Interviewer: How does a small helical binder fit a surface where exposed hydrophobic side chains lie among charged ones? That is the problem at this site on single-stranded DNA-binding protein, formed by strands and their neighbouring loops.

The target sequence is: MNETTVCVVGNVATQPVFRETATGPSARFRLAVTQRYWDREKNAWTDGHTNFFTVWANRALATNVQASVSVGEPLVVRGRLKVRSELRDGQSWTGADIEATAIGHDLARGTAAFRRAHKGETPSETPARPEPNWETGPTTQAAETAEQQQQQQQQQQQQQEPALVT

The starting minibinder, 89 residues long, is: SYDFRAEVEQARGMLRRAIRQVERGEVDAEEFQEAAFYFRILARKAPSPEDRELVLRGARVFLAALREAKERGDYRRALRLLRRYLREL

Predicted complex (target, then binder):
């Protein structure tokens, strides 16, 4: 309740890291979101500021990220935004995390092959490795699984609409 | 309007943070990969060929330093690569 839901479009900046945690599969990667604007003097689209987000995926979404996502690929990510601040080396550092509920390839930038995931497939491929823990990000895993399924259905409906307006 | 100098200042911050990670022996591969990616983004926005080549070299330096530290255990060489590049930036 009072969650900040965002939908961002960007490129994968780091290779996804997959881990099996106590509450299930987890994956993490960095997403670079570059704003674009029309430069009237150059009569051309120009890249502006770039924001980096840490994208977290859990359970089935994590497994699908591991199977489907690599550095450089264009993505659409919908999820819950969390902004955190840390003091590192005497300086303030601000990070933005997205607990993803849906992730897809951005078809404005290329093609993608869809393959349906089945319950009979291995839900986790992680070796039993309790360490090292790559964690530093937030995890709220039980509620995310239910919400991910609901939001994936909602995004499928959005993809059927002729709607770049939202 | 775009301010390339402001982005270079941010890039310097990333570089200094990477140097401190190497000094502590705690290199975060994800942060180095992200930094290299950011430098490649800056290259697309560079106002001159000289600026573009400078920041592209930065992207290579981050990945080379990561390889030296994580694959070869040579933190001193990784540190030299990063510090040398910082003086050029």
């Amino acid at each position: 309740m009072n969650e900040t839901t965002v939908c961002v479009v960007g490129n994968v900046a780091t290779q996804p890291v997959f881990r099996e945690t106590a509450t299930g599969p987890s994956a993490r990667f960095r997403l670079a979101v570059t704003q674009r604007y029309w430069d009237r003097e150059k009569n051309a689209w120009t890249d502006g500021h770039t924001n980096f987000f840490t994208v977290w995926a859990n359970r089935a979404l994590a497994t699908n990220v591991q199977a489907s996502v690599s550095v450089g690929e264009p993505l659409v990510v919908r999820g819950r935004l969390k902004v955190r601040s840390e003091l590192r080396d005497g300086q303030s550092w601000t990070g933005a995390d997205i607990e993803a509920t849906a992730i897809g390839h951005d078809l404005a930038r290329g093609t993608a092959a869809f393959r349906r995931a089945h319950k009979g497939e291995t839900p986790s491929e992680t070796p039993a490795r309790p360490e090292p823990n790559w964690e530093t990000g937030p995890t709220t895993q039980a509620a995310e699984t239910a919400e991910q399924q609901q939001q994936q259905q909602q995004q499928q409906q959005q993809q059927q609409e002729p709607a770049l307006v939202t | 309007s775009y301010d390339f100098r402001a982005e270079v200042e941010q890039a310097r911050g990333m570089l200094r943070r990477a140097i401190r990670q190497v000094e502590r022996g705690e290199v975060d591969a994800e942060e180095f990969q992200e930094a290299a990616f950011y430098f490649r983004i800056l290259a697309r926005k560079a106002p001159s060929p000289e600026d573009r080549e400078l920041v592209l070299r930065g992207a290579r330096v981050f990945l080379a330093a990561l390889r030296e530290a994580k694959e070869r255990g040579d933190y001193r060489r990784a540190l030299r690569l990063l510090r040398r590049y910082l003086r050029e930036l």

Designer: It has to cover the nonpolar patches while giving polar groups a partner or access to water. Every structure and binding effect here, however plausible, is computed rather than measured. Each trial makes replacements in the template, the best binder so far, and is compared with it.

Interviewer: Does p.Tyr2Phe with p.Phe37Tyr improve recognition of the target?

Designer: No, predicted recognition is about the same. Binder position 2, in a loop, only grazes target Tyr37 and Asp47, with or without its hydroxyl. At binder position 37, on helix 2, either ring rests on target Ala13 and Ala32. Binder Arg20 loses its contact with target Asp89, and the starting design remains the template.

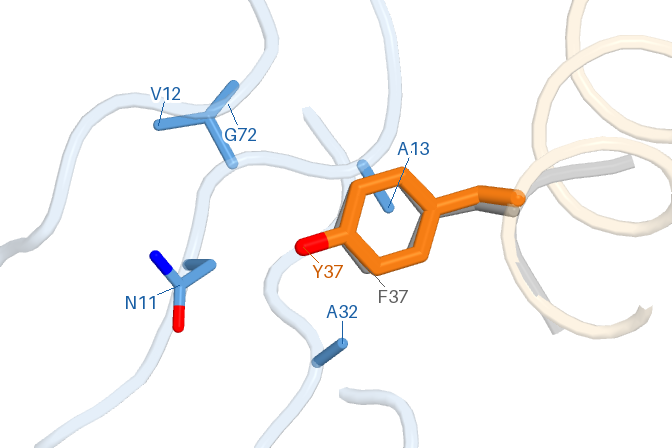
Binder p.Phe37Tyr near target Ala13 and Ala32, with the old side chain gray, the new one orange and target residues blue. These views use one predicted model apiece and draw its polar contacts as dashes; the text counts only contacts that most of the models share.

Interviewer: Is p.Glu34Lys beneficial, detrimental or neutral?

Designer: Detrimental, in the prediction. Binder Glu34, on helix 2, forms a salt bridge with target Arg30 and lies against target Phe52. Lysine keeps the ring contact but puts a positive charge beside that arginine. Repulsion probably explains the loss, even though binder Glu31 picks up a bridge to Arg30. Glu34 stays.

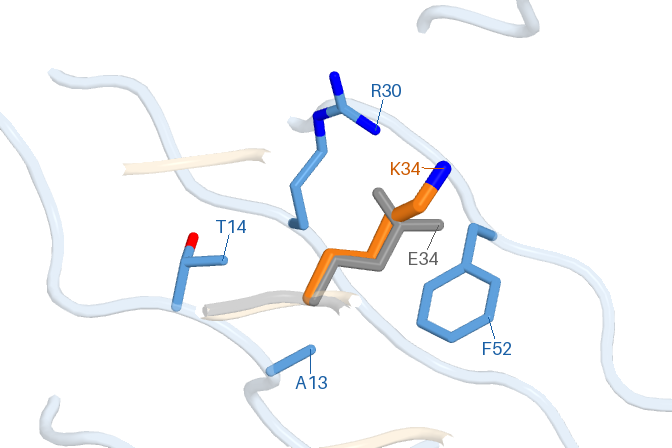
Binder p.Glu34Lys near target Arg30 and Phe52, with the old binder laid onto the new pose.

Interviewer: Briefly, p.Arg24Tyr with p.Glu30His, and binding?

Designer: They greatly impair predicted binding. In the template, Arg24 on helix 1 pairs with target Asp89, and Glu30 on helix 2 with target Arg28. The variant cannot be placed reliably, so its contacts are unknown. Removing both charged partners is a plausible cause, but their effects cannot be separated. Neither replacement is kept.

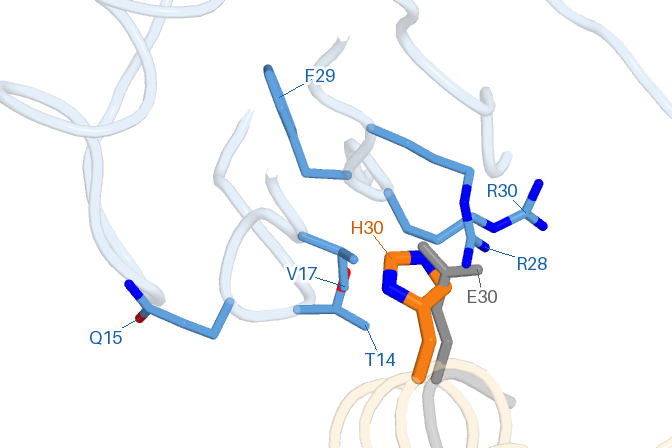
Binder p.Glu30His with target Thr14, Arg28 and Arg30.

Interviewer: Does p.Arg17Leu with p.Phe37Ile improve recognition?

Designer: No, modelled recognition is far worse. Binder Arg17, on helix 1, lies against target Arg88 despite their like charges, while binder Phe37 covers the two target alanines. A shorter, branched isoleucine might cover them poorly, but this variant also lacks a trustworthy pose, and either replacement could be responsible. The template stands.

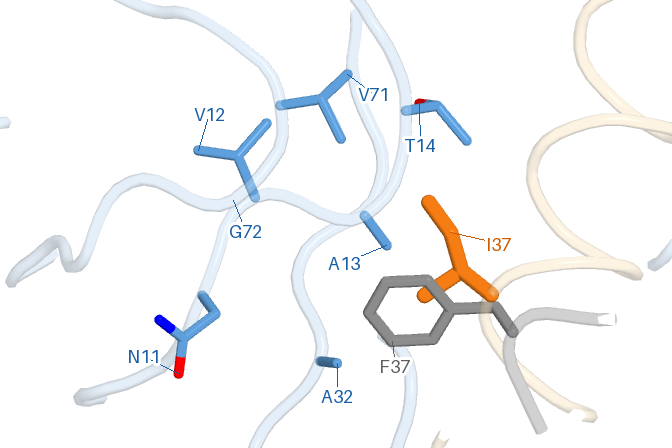
Binder p.Phe37Ile with target Asn11, Ala13 and Ala32.

Interviewer: Which label fits p.Glu30Leu with p.Ile41Phe: beneficial, detrimental or neutral?

Designer: Strongly detrimental, as computed. Leucine cannot reproduce binder Glu30's salt bridge to target Arg28, and phenylalanine adds bulk where Ile41, further along helix 2, meets target Thr50. Lost charge pairing or crowding could be the cause, though no dependable arrangement emerges to show which. Both are dropped.

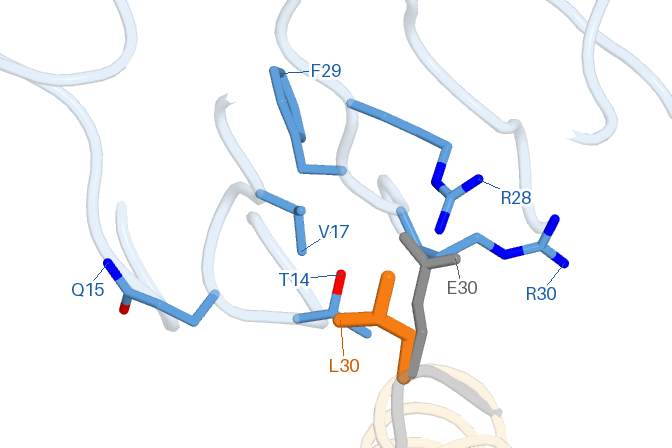
Binder p.Glu30Leu near target Arg28 and Arg30, with the variant laid onto the earlier design's pose.

Interviewer: In short, what do p.Gln10Glu and p.Phe62Met do to binding?

Designer: They improve it, by prediction. Binder Gln10, on helix 1, only brushes target His49, and glutamate there holds no lasting contact. Position 62, on helix 3, has none before or after. Binder Arg17 now settles against target Trp93, but the contacts do not explain how either replacement helps. Both enter the template.

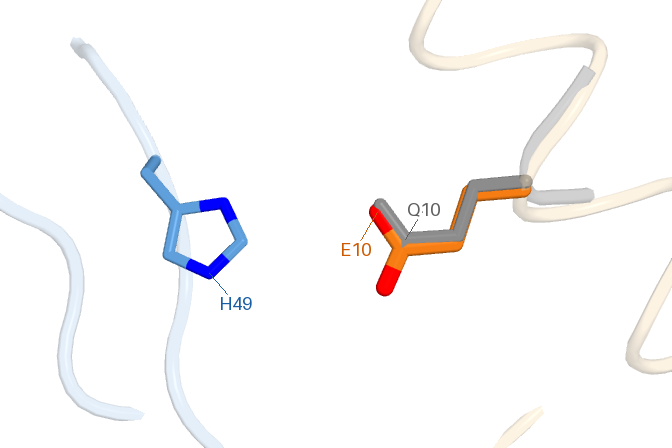
Binder p.Gln10Glu and target His49, with the old binder laid onto the new pose.

Interviewer: Does p.Glu31Asp with p.Tyr38Met give better recognition?

Designer: Yes, predicted recognition improves greatly. Both sit on helix 2. Binder Glu31 pairs with target Arg88, in a loop, whereas the shorter aspartate pairs with target Arg30, on a strand. Methionine keeps tyrosine's contact with target Phe52. Binder Met14 now reaches that ring too, and binder Glu30 meets target Val17. The redirected bridge and flexible packing around the ring may both contribute, but neither replacement is tested alone. Both are carried forward.

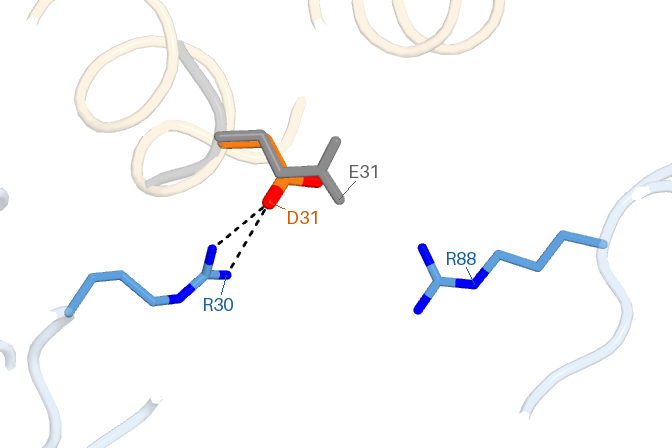
Binder p.Glu31Asp with target Arg30 and Arg88.

Interviewer: Would you call p.Val55Phe beneficial, detrimental or neutral?

Designer: Beneficial, in the model. Neither side chain at this helix 3 position makes a persistent contact with the target, so the interface offers no explanation. The larger ring might improve the binder's internal packing, but that is conjecture. Phe55 joins the template.

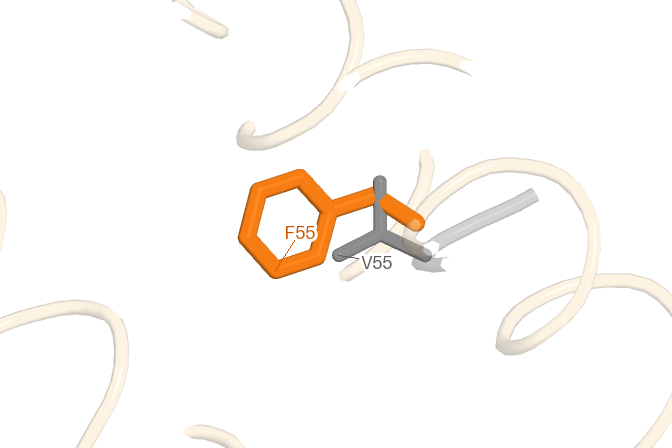
Binder p.Val55Phe, with no target residue near enough to be drawn.

Interviewer: Briefly, p.Gln33Trp with p.Glu34Leu, and binding?

Designer: They are expected to impair it severely. Binder Gln33, on helix 2, touches target Thr14 and hydrogen bonds to the backbone of target Gln15. Tryptophan keeps only the Thr14 contact. Binder Leu34 lies against target Thr14, Arg30 and Phe52 but cannot form glutamate's salt bridge. New contacts, including binder Ile41 with target Phe52, apparently fail to make up for the lost polar bonds. The template is unchanged.

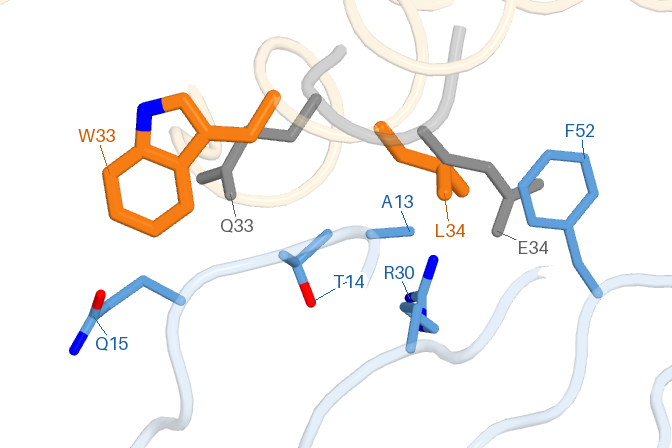
Binder p.Gln33Trp and p.Glu34Leu with target Thr14, Gln15, Arg30 and Phe52.

Interviewer: Is the target better recognised with p.Glu7Arg and p.Asp28Thr?

Designer: No, computed recognition worsens sharply. In the template, Glu7 on helix 1 rests against target His49 and hydrogen bonds both to it and to the backbone of target Thr50. Arginine, whose side chain donates hydrogen bonds rather than accepting them, keeps none of this. Binder Asp28, in a loop, loses only a glancing contact with target Arg30. Position 7 looks the likelier cause, though the pair cannot prove it. Neither is retained.

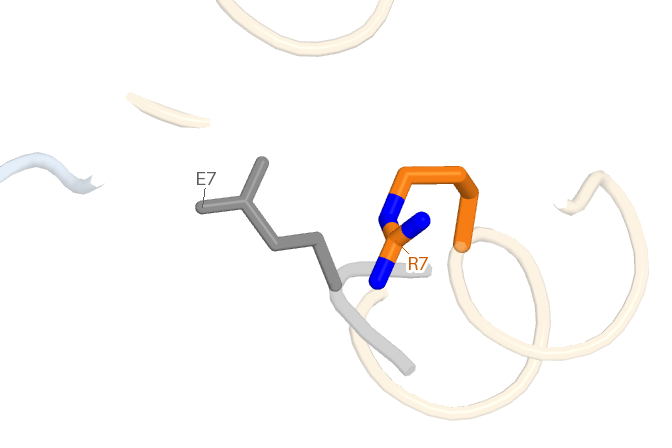
Binder p.Glu7Arg, with the old binder laid onto the new pose.

Interviewer: Choose a label for p.Arg20Leu with p.Glu34Phe: beneficial, detrimental or neutral.

Designer: Highly detrimental, by prediction. Binder position 20, on helix 1, merely trades a faint contact with target Gln91 for one with Asp89. Binder Phe34 spreads over target Ala13, Thr14, Arg30 and Phe52, but the salt bridge is gone, and binder Met14 leaves Phe52. Every variant lacking Glu34 so far fares worse, which suggests that its charge matters more than extra coverage. This pair is set aside.

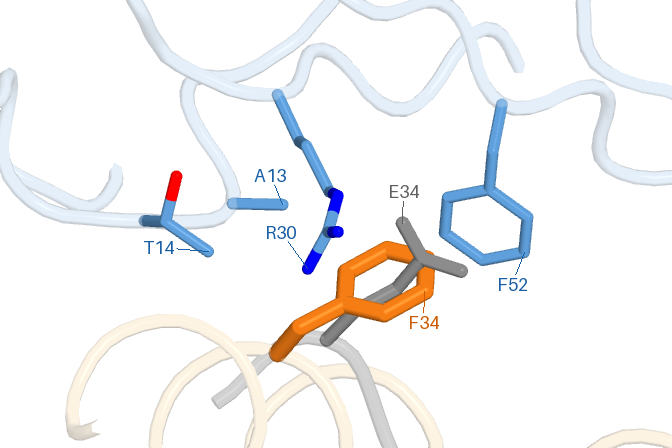
Binder p.Glu34Phe with target Ala13, Thr14, Arg30 and Phe52.

Interviewer: p.Phe37Tyr alone, and binding?

Designer: Essentially no predicted effect. The binder's ring still covers target Ala13 and Ala32, exchanging a contact with target Asn11 for one with Phe52. The added hydroxyl seems to be accommodated without offering an advantage, so the template keeps Phe37.

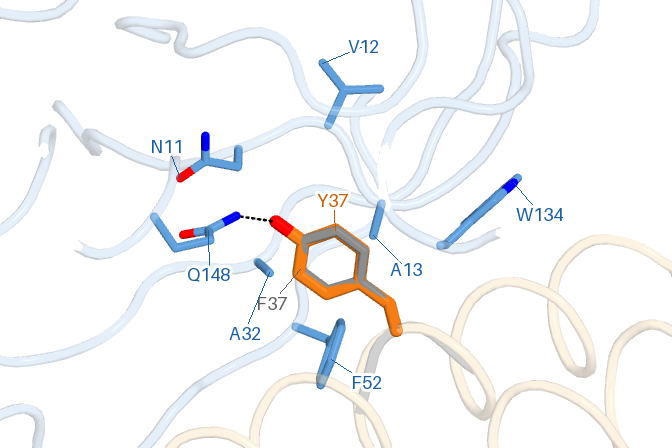
Binder p.Phe37Tyr near target Asn11, Ala13, Ala32 and Phe52, with the old binder laid onto the new pose.

Interviewer: Does p.Glu7Leu improve recognition?

Designer: No, modelled recognition is much worse. Leucine cannot make glutamate's hydrogen bonds to target His49 and the Thr50 backbone, and it only skims target Gly48 and Thr50. Binder Tyr2 also loses its packing against target Gly48, and binder Phe37 against target Asn11. This trial isolates position 7 and suggests that its carboxylate anchors this end of the interface. Glu7 stays.

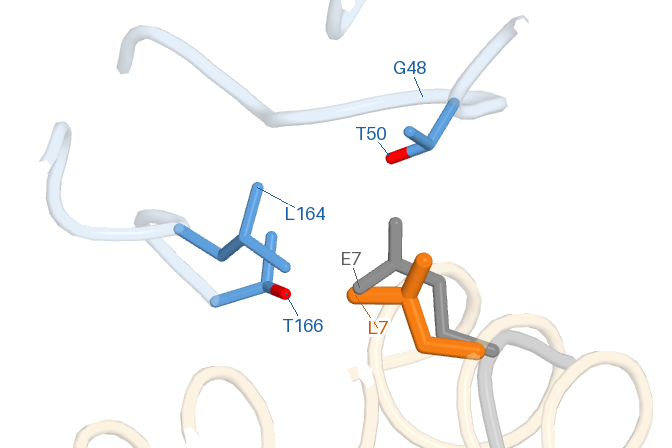
Binder p.Glu7Leu near target Gly48 and Thr50, with the old binder laid onto the new pose.

Interviewer: Are p.Met14Trp and p.Arg17Val together beneficial, detrimental or neutral?

Designer: Strongly detrimental, as predicted. On the template's helix 1, Met14 lies against target Phe52 and Arg17 against target Trp93. Neither new side chain holds a contact. The binder shifts, and its Glu7 loses the hydrogen bond to the target Thr50 backbone. Tryptophan may be too bulky or valine too short, but their shares are unknown. Both are discarded.

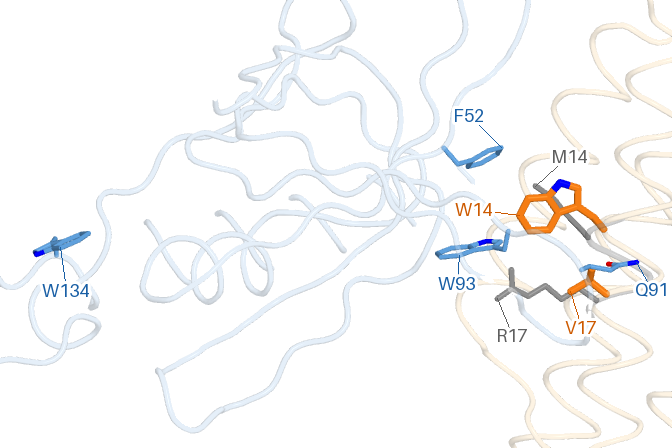
Binder p.Met14Trp and p.Arg17Val with target Phe52, Gln91 and Trp93.

Interviewer: Briefly, p.Arg24Thr with p.Phe37Met, and binding?

Designer: Little or no effect is predicted. Binder Arg24 pairs with target Asp89 but also sits near target Arg88, so threonine gives up an attraction and a repulsion that may roughly cancel. Binder Met37 keeps target Ala13 and gains Phe52, while losing Asn11 and Ala32. Binder Lys45 adds contacts with target Asp47 and Thr50. The replacements could also offset each other, and the template stays as it is.

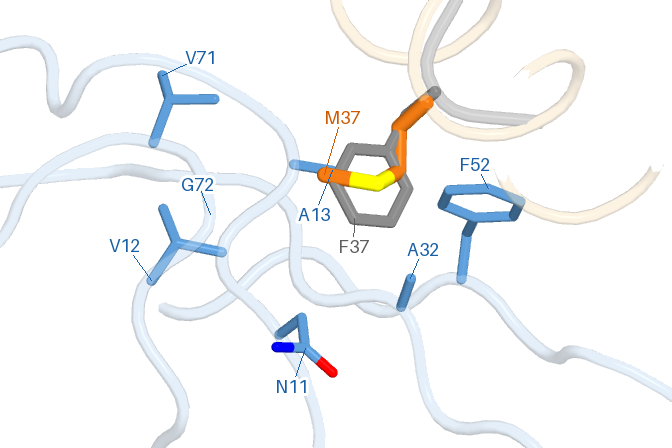
Binder p.Phe37Met with target Asn11, Ala13, Ala32 and Phe52.

Interviewer: Which design is best overall?

Designer: The one carrying p.Gln10Glu, p.Glu31Asp, p.Tyr38Met, p.Val55Phe and p.Phe62Met. It is predicted to bind far better than the start, and its interface is modelled with confidence.

Its sequence is: SYDFRAEVEEARGMLRRAIRQVERGEVDAEDFQEAAFMFRILARKAPSPEDRELFLRGARVMLAALREAKERGDYRRALRLLRRYLREL

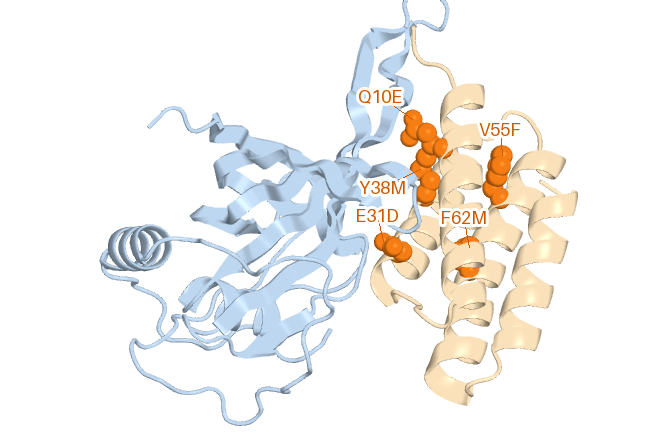
The whole final complex, with the target pale blue, the binder pale orange and side chains that differ from the start as orange spheres.

Interviewer: What does this target want from a binder?

Designer: The predictions favour well-placed acidic side chains. The clearest cases, each tested alone, are binder Glu7, which hydrogen bonds to target His49 and the Thr50 backbone, and binder Glu34, which pairs with target Arg30. Paired replacements give less direct support to binder Asp31 at that same arginine, Glu30 at target Arg28, and Gln33 at the target Gln15 backbone.

Among these polar anchors, the favoured design sets flexible methionines at binder positions 14 and 38 against target Phe52, a long arginine at 17 against target Trp93, and isoleucine at 41 against target Thr50. Binder position 37 covers target Ala13 with phenylalanine or tyrosine, and methionine is tolerated in one pairing. Positions outside the interface deserve attention too, as binder Phe55 shows.

The predictions argue against a positive charge at binder position 34 and against exchanging the polar anchors for hydrophobic side chains, even where those touch more of the target.